# Side-chain substitutions in a minibinder against an MmcB-related protein

The target is a DNA repair protein MmcB-related protein from Pseudomonadota.

Target sequence: MQNAITTLQDGPGPRTGSLAGVSAGIARGVCRYLAAAGYGCLLETPLRSGRRADVMAIGPQGEIVIVEIKSGPQDFRTDRKWPDYREFCDRFYFAVDQAFPVALIPEEVGLLIADRYGAAELRASARHPLPGARRKAVSLGFARLAALRLQATLDPQAPHGLL

Starting minibinder sequence: SEKEEAVKLYKELGGSNPDDEQLAIIYYFMYMKKLADNPDLSEEEKEEKFEEMKEQFEKQKEANKAAKQ

Predicted complex (target, then binder):
């Protein structure tokens, strides 16, 4: 049953095939958790580095959080560049389901456990505050992306923005 | 018991002995997996039960934090 998360990502925006199955469930639960804490979330958010964050969230006071979803140990082991995400957020988390071997995730990284209904913080992330200029750039990109995706949903024939 | 089962699951996933907060999280997700796998509940009923348990989980988490100071 993979309908709810896929529906949220099936709009005319960026392709939605990168979050499927277990990862889609984890993404849904993570976004629910963050929304309940007052964060606005976007999936598959492009970064200036050329990478995409699985989830980027911005809190009511401008705190920026990135969450990277790992569906299994192989997924984690093949991602050698995850430390680069810290340059684009104040806090960084991996998110996994209840079956993931948690010892694989480095202790210095925040950790969420999630299913398709919600998430909880198993380990807190240290804070690594963004410089003001970087915060402004990331926040602007987030706001533009959100607005362009909303417009694409409301008027599918309109030109789509860049990722 | 559920506590013993939660500790066993956490250790099987490669974790050390869980503290009280980690144990509460494990209880929560054990219950949620059971709820999600229940064929007798509609999706709407599962969502409703999730919201009820989420509220209880947050209360327990805050109580555990207060006890630790």

All structures and binding outcomes here are computed, and none has been measured experimentally.

## Round 1: K46->R

K46->R is predicted to weaken binding relative to the starting design, which remains the baseline. In binder helix 3, K46 rests against target Y117 and lies near the like charge of target R116. Arginine keeps that positive charge on a bulkier group, which may fit poorly here. The variant cannot be placed reliably, so its contacts are unknown.

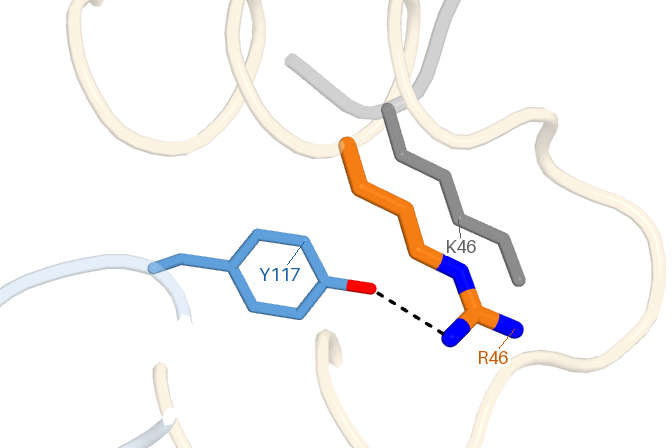
K46->R beside target Y117, with the old side chain in gray, the new one in orange and target residues in blue. The close-ups each come from a single predicted structure, whose polar contacts are dashed; some don't hold up in repeat predictions, and the text doesn't count them.

## Round 2: E47->Y

With E47->Y, the design is less likely to bind, by the model. E47, in binder helix 3, forms salt bridges with target R28 and R32 and lies against target Y117. Tyrosine cannot balance the charge of those arginines, a plausible reason why no dependable binding arrangement emerges.

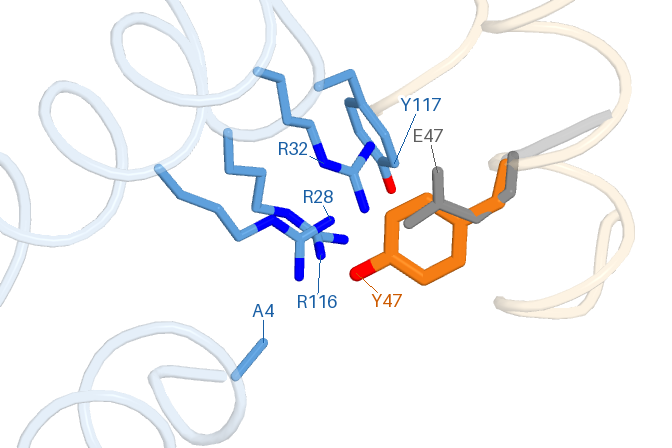
E47->Y, overlaid on the baseline pose, with target R28, R32, R116 and Y117.

## Round 3: K33->F

K33->F is expected to hurt. K33, in binder helix 2, only grazes target Q98, and the variant's position on the target is uncertain. Losing so faint a contact does not explain the result, although a rigid, nonpolar ring may suit this site less than a flexible, charged chain.

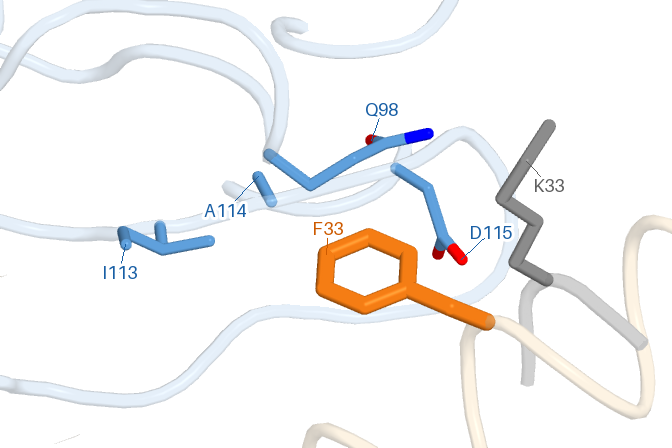
K33->F with target Q98, I113, A114 and D115.

## Round 4: E43->K

The modelled interaction gets weaker with E43->K. From binder helix 3, E43 pairs with target R28 and R116, and both touches and hydrogen-bonds to target Y117. The lysine variant has no trustworthy placement, but reversing the charge presumably turns attraction to these arginines into repulsion.

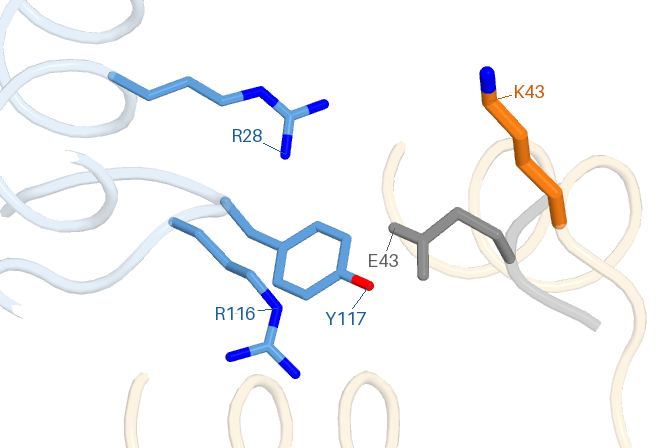
E43->K with target R28, R116 and Y117.

## Round 5: L13->M + A36->R + F50->V + M53->L

L13->M + A36->R + F50->V + M53->L is predicted to strengthen binding greatly, and this variant becomes the baseline.

In binder helix 1, M13 keeps the backbone hydrogen bond that L13 makes with target V102, while its packing shifts from target A99 to Q98 and V102. In helix 2, A36 only brushes target Y117, whereas the longer R36 lies along target R116 and Y117 and forms a salt bridge with target D115.

In helix 3, the smaller V50 retains the contact of F50 with target Y117 but gives up G118. Neither methionine nor leucine at binder position 53 consistently reaches the target. Elsewhere, binder K46 loses its packing against target Y117, and binder K54 gains a hydrogen bond to that residue's backbone while approaching the like charge of target R32.

The new salt bridge is an attractive explanation, but no substitution is tested alone, so the gain belongs to the set.

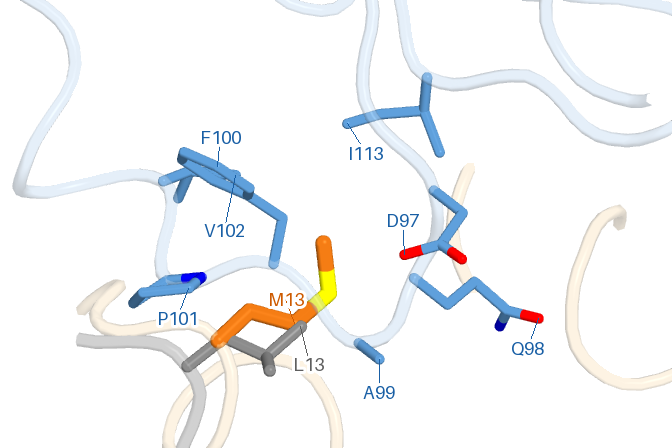
L13->M with target Q98, A99, V102, I113 and nearby residues.

## Round 6: E47->Y

On the new baseline, E47->Y is far inferior by the score. Binder E47 still bridges target R28 and R32 and touches Y117, and the tyrosine variant again fails to settle convincingly on the target. The substitutions of round 5 apparently do not make this negative charge dispensable.

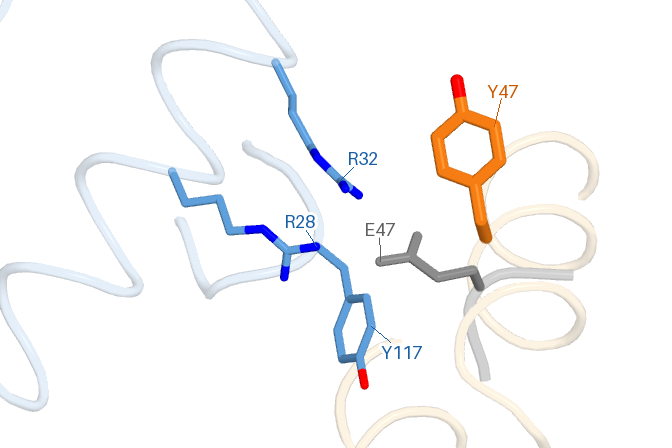
E47->Y with target R28, R32 and Y117.

## Round 7: I25->K

I25->K makes the design much less likely to bind, by the model. I25, in binder helix 2, sits against the nonpolar target strand residues A120 and L122. Lysine would bring a charge to this patch, where shedding its surrounding water is probably costly. The model finds no reliable fit for the variant.

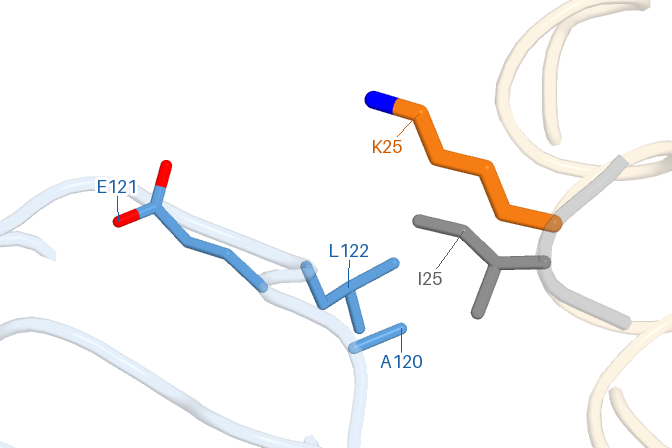
I25->K, overlaid on the baseline pose, with target A120, E121 and L122.

## Round 8: Y28->F

Y28->F is expected to help and is carried into the baseline. Y28, in binder helix 2, has no persistent contact with the target, while F28 lightly touches target A119 and A120. Removing the hydroxyl may let the ring sit more comfortably beside these nonpolar residues, though such faint contact is an incomplete explanation.

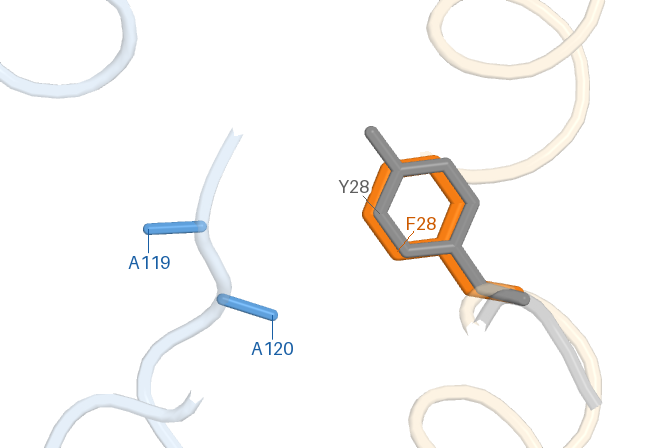
Y28->F with target A119 and A120.

## Round 9: Y10->F + I25->M + K46->W + F57->L

The modelled interaction gets much weaker with Y10->F + I25->M + K46->W + F57->L. In the baseline, binder Y10 (helix 1) contacts target L122, binder F57 (helix 3) contacts target A120, and binder I25 contacts both. Binder K46 just skims target Y117.

The set reshapes much of the surface covering A120 and L122 and adds a bulky ring at binder position 46. Either could disturb the fit, but the variant's placement is too uncertain to single out a cause.

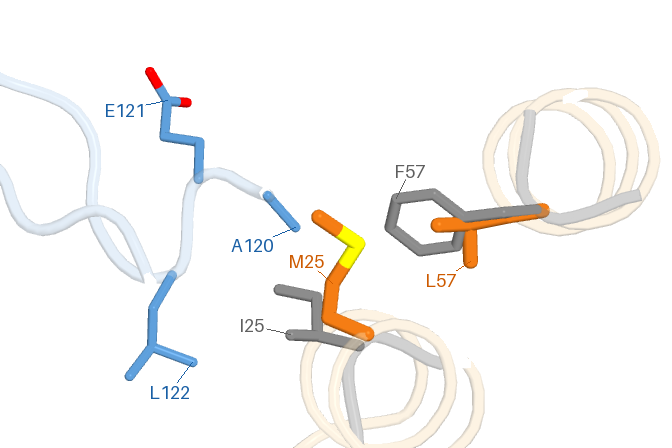
I25->M and F57->L, overlaid on the baseline pose, with target A120, E121 and L122.

## Round 10: I25->T

I25->T leaves predicted binding essentially unchanged, so the baseline keeps isoleucine. Threonine, similarly branched but uncharged unlike the lysine of round 7, preserves the contacts with target A120 and L122 and adds a hydrogen bond to the backbone of target E121.

Binder Q22 gains a hydrogen bond to the target L122 backbone, and binder F28 settles against target A120. Binder F29 gains a backbone hydrogen bond to target Q98 but loses contact with D115. The added bonds may merely offset the smaller nonpolar surface and the cost of displacing water.

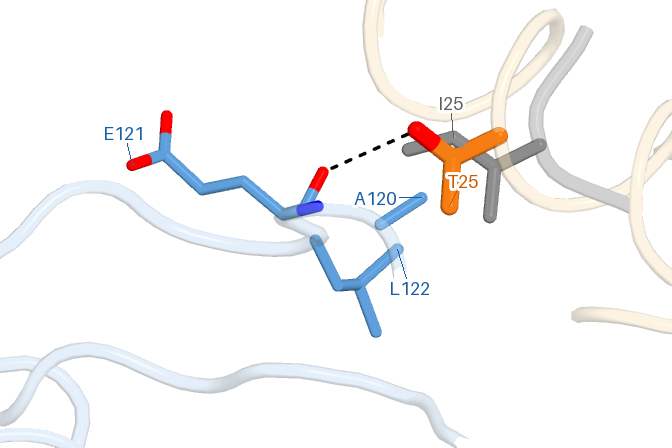
I25->T with target A120, E121 and L122.

## Round 11: M13->L + I25->T + F28->Y + F29->I

M13->L + I25->T + F28->Y + F29->I is expected to hurt badly. F29, in binder helix 2, spreads across target Q98, I113, A114, D115, A119 and A120. The smaller I29 retains only Q98, I113 and A120, with a backbone hydrogen bond to Q98.

Binder L13 touches target V102 and L122 in place of Q98 but loses the backbone hydrogen bond to V102. Binder T25 only grazes target A120 and E121, while binder Y28 rests on A120. Binder Q22 and F57 lose their contacts with target L122 and A120, respectively, although binder K33, R36 and K46 gain packing against target Q98, D115 and Y117, in that order.

Poorer coverage of the target strands is a plausible cause. I25->T is neutral alone, which points to the other substitutions or to their combination with it.

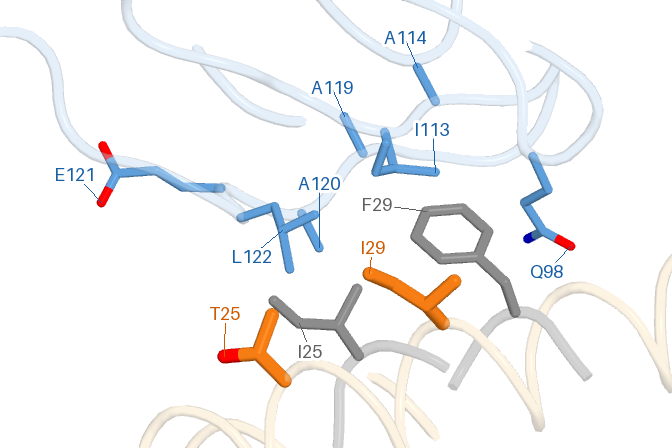
F29->I and I25->T with target Q98, I113, A114, A119, A120, E121 and L122.

## Round 12: Y10->Q + F29->L + E47->A + K54->R

The variant carrying Y10->Q + F29->L + E47->A + K54->R is far less likely to bind, by the model, and its orientation on the target is unresolved. It replaces the binder rings that cover target L122 and the I113 patch, and removes the acid that pairs with target R28 and R32. It also alters the lysine that hydrogen-bonds to the target Y117 backbone. Any of these could contribute.

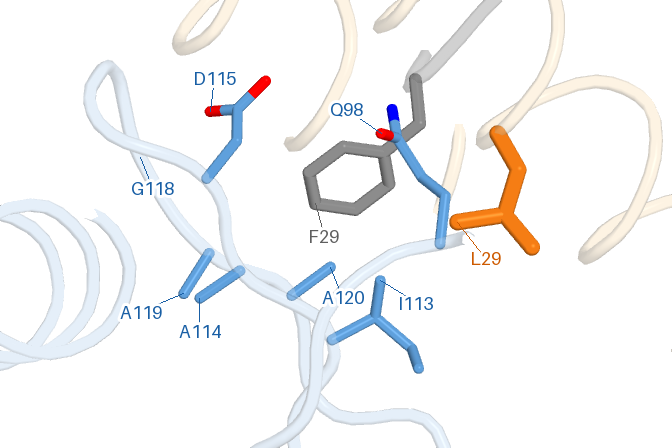
F29->L with target Q98, I113, A114, D115, G118, A119 and A120.

## Round 13: V7->I + F29->V + E47->F + K54->R

V7->I + F29->V + E47->F + K54->R is predicted to weaken binding. Position 7, in binder helix 1, makes no lasting target contact with either residue. Binder V29 keeps only target I113 from the broad footprint of phenylalanine. Binder F47 leans on target R32 but cannot form the salt bridges, and binder R54 touches target A36 instead of hydrogen-bonding to the Y117 backbone.

Binder M13, I25 and F28 gain packing against target I113, E121 and A120, respectively, while binder Q22, I25 and M32 lose target L122, A120 and Y117. The new contacts seem insufficient to replace the lost packing and charge pairing.

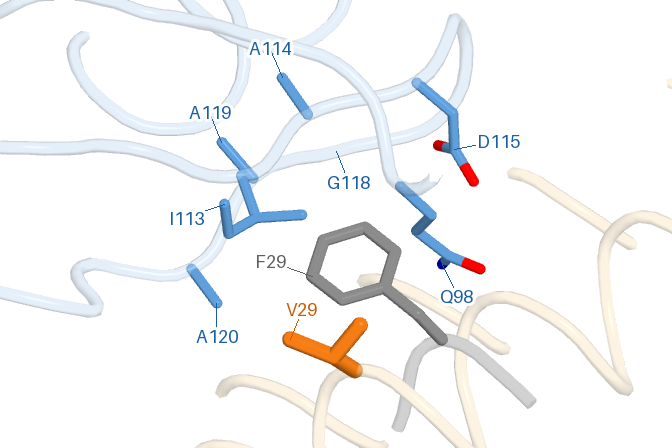
F29->V with target Q98, I113, A114, D115, G118, A119 and A120.

## Round 14: E47->Y

Applied to the baseline containing F28, E47->Y makes the modelled interaction much weaker. The variant again has no credible placement. A similar result in three backgrounds supports the inference that target R28 and R32 need an acidic partner at binder position 47.

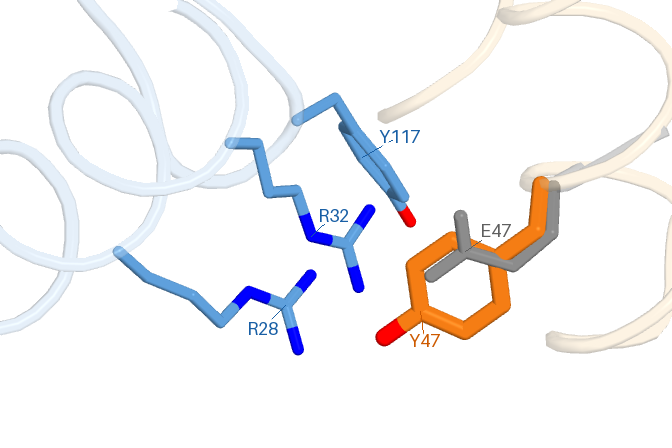
E47->Y, overlaid on the baseline pose, with target R28, R32 and Y117.

## Round 15: K54->R

K54->R alone is inferior by the score. Binder K54 hydrogen-bonds to the target Y117 backbone despite the nearby positive charge of target R32, whereas R54 makes no consistent target contact. Binder K46 gains packing against target Y117, and binder F29 loses target D115. Arginine's broader head may be unable to take up the hydrogen-bonding position of lysine, even though the charge is the same.

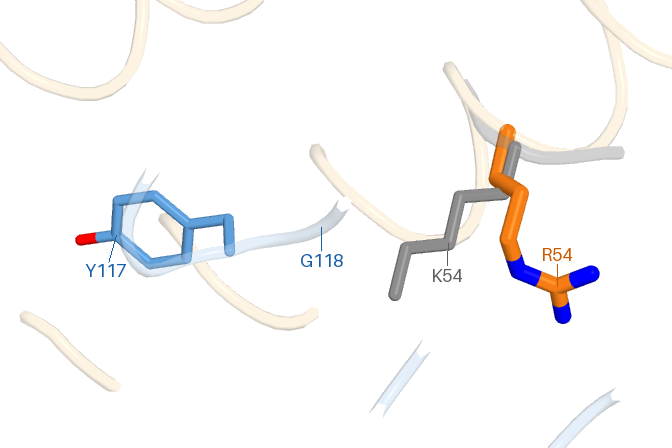
K54->R with target Y117 and G118.

## Round 16: R36->P + V50->I + K54->T + F57->Y

R36->P + V50->I + K54->T + F57->Y is predicted to weaken binding severely, and the model cannot position the variant with confidence. Proline removes the binder's salt bridge to target D115 and may distort helix 2. In helix 3, threonine is probably too short to reach the target Y117 backbone, isoleucine adds bulk against Y117, and tyrosine brings a hydroxyl toward target A120. The individual effects cannot be separated.

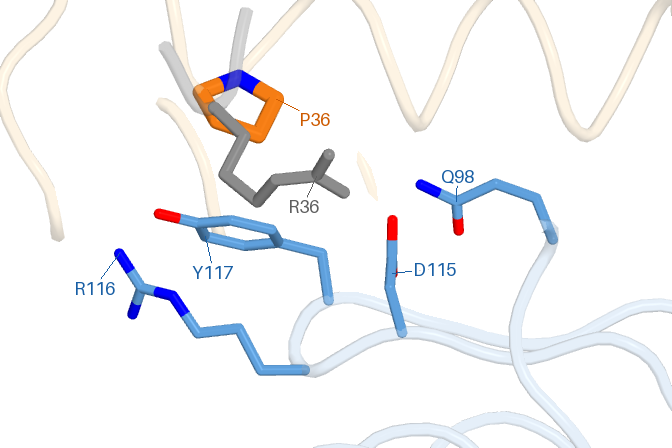
R36->P with target Q98, D115, R116 and Y117.

## Round 17: G14->Q

G14->Q is expected to hurt considerably. G14 lies in a binder loop and just touches target A103, while Q14 rests against target V102. Binder F28 and K46 gain packing against target A120 and Y117, respectively, and binder F29 loses target D115. These shifts do not account for so large a decline. The loop may need a backbone conformation that glycine adopts more easily.

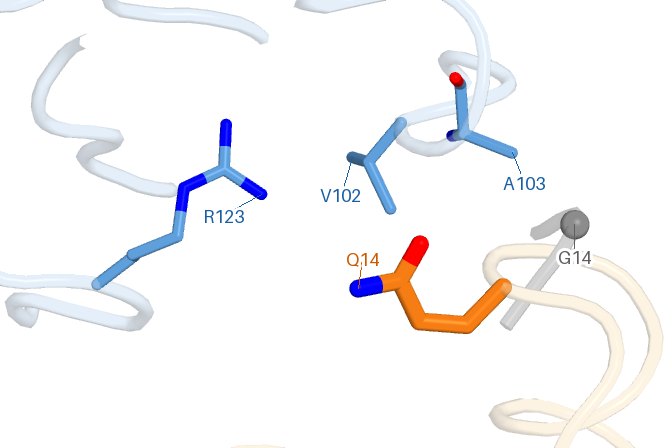
G14->Q with target V102, A103 and R123.

## Round 18: E47->A

With E47->A, the design is much less likely to bind, by the model, and no reliable complex emerges. Alanine removes the acid facing target R28 and R32, along with most of the side chain that touches target Y117. Since a small residue fares poorly just as tyrosine does, lost charge explains the results at binder position 47 better than crowding.

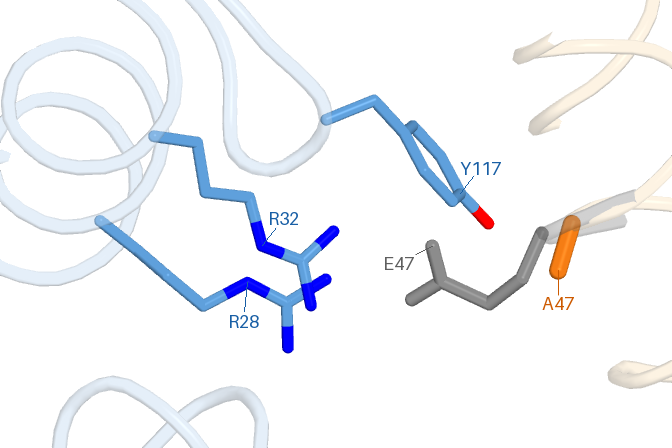
E47->A with target R28, R32 and Y117.

## Final design

The best design is the baseline from round 8, which carries L13->M + Y28->F + A36->R + F50->V + M53->L. It is far more likely to bind than the starting design, by the model, and its interface is predicted with confidence.

Final minibinder sequence: SEKEEAVKLYKEMGGSNPDDEQLAIIYFFMYMKKLRDNPDLSEEEKEEKVEELKEQFEKQKEANKAAKQ

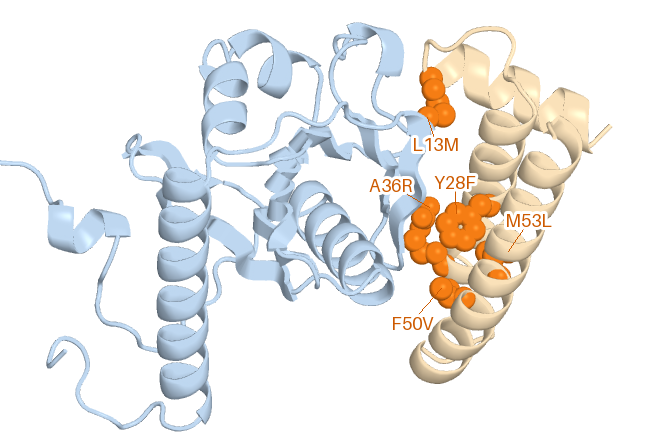
The final complex, with the target in pale blue, the binder in pale orange and side chains that differ from the start as orange spheres.

## What the predictions favor against this target

The predictions favor nonpolar coverage of the target strands around I113, A119, A120 and L122. Binder F29 provides the broadest contact, supported by Y10, Q22, I25 and F57. Every design with a smaller residue at 29 fares worse, though always alongside other substitutions. Binder position 25 accepts isoleucine or threonine but not lysine, and position 28 prefers phenylalanine to tyrosine.

The best-supported requirement is an acid at binder position 47, facing target R28 and R32. Nearby, binder M32, R36, E43, E47 and V50 surround target Y117. R36 also pairs with target D115, although its benefit is not isolated, and binder K54 hydrogen-bonds to the Y117 backbone. At the target loop, binder M13 makes a backbone hydrogen bond with V102, and the adjacent G14 is best left as glycine.

On the binder, the predictions disfavor removing the charge at 47, reversing it at 43, replacing lysine with arginine at 46 or 54, and placing phenylalanine at 33.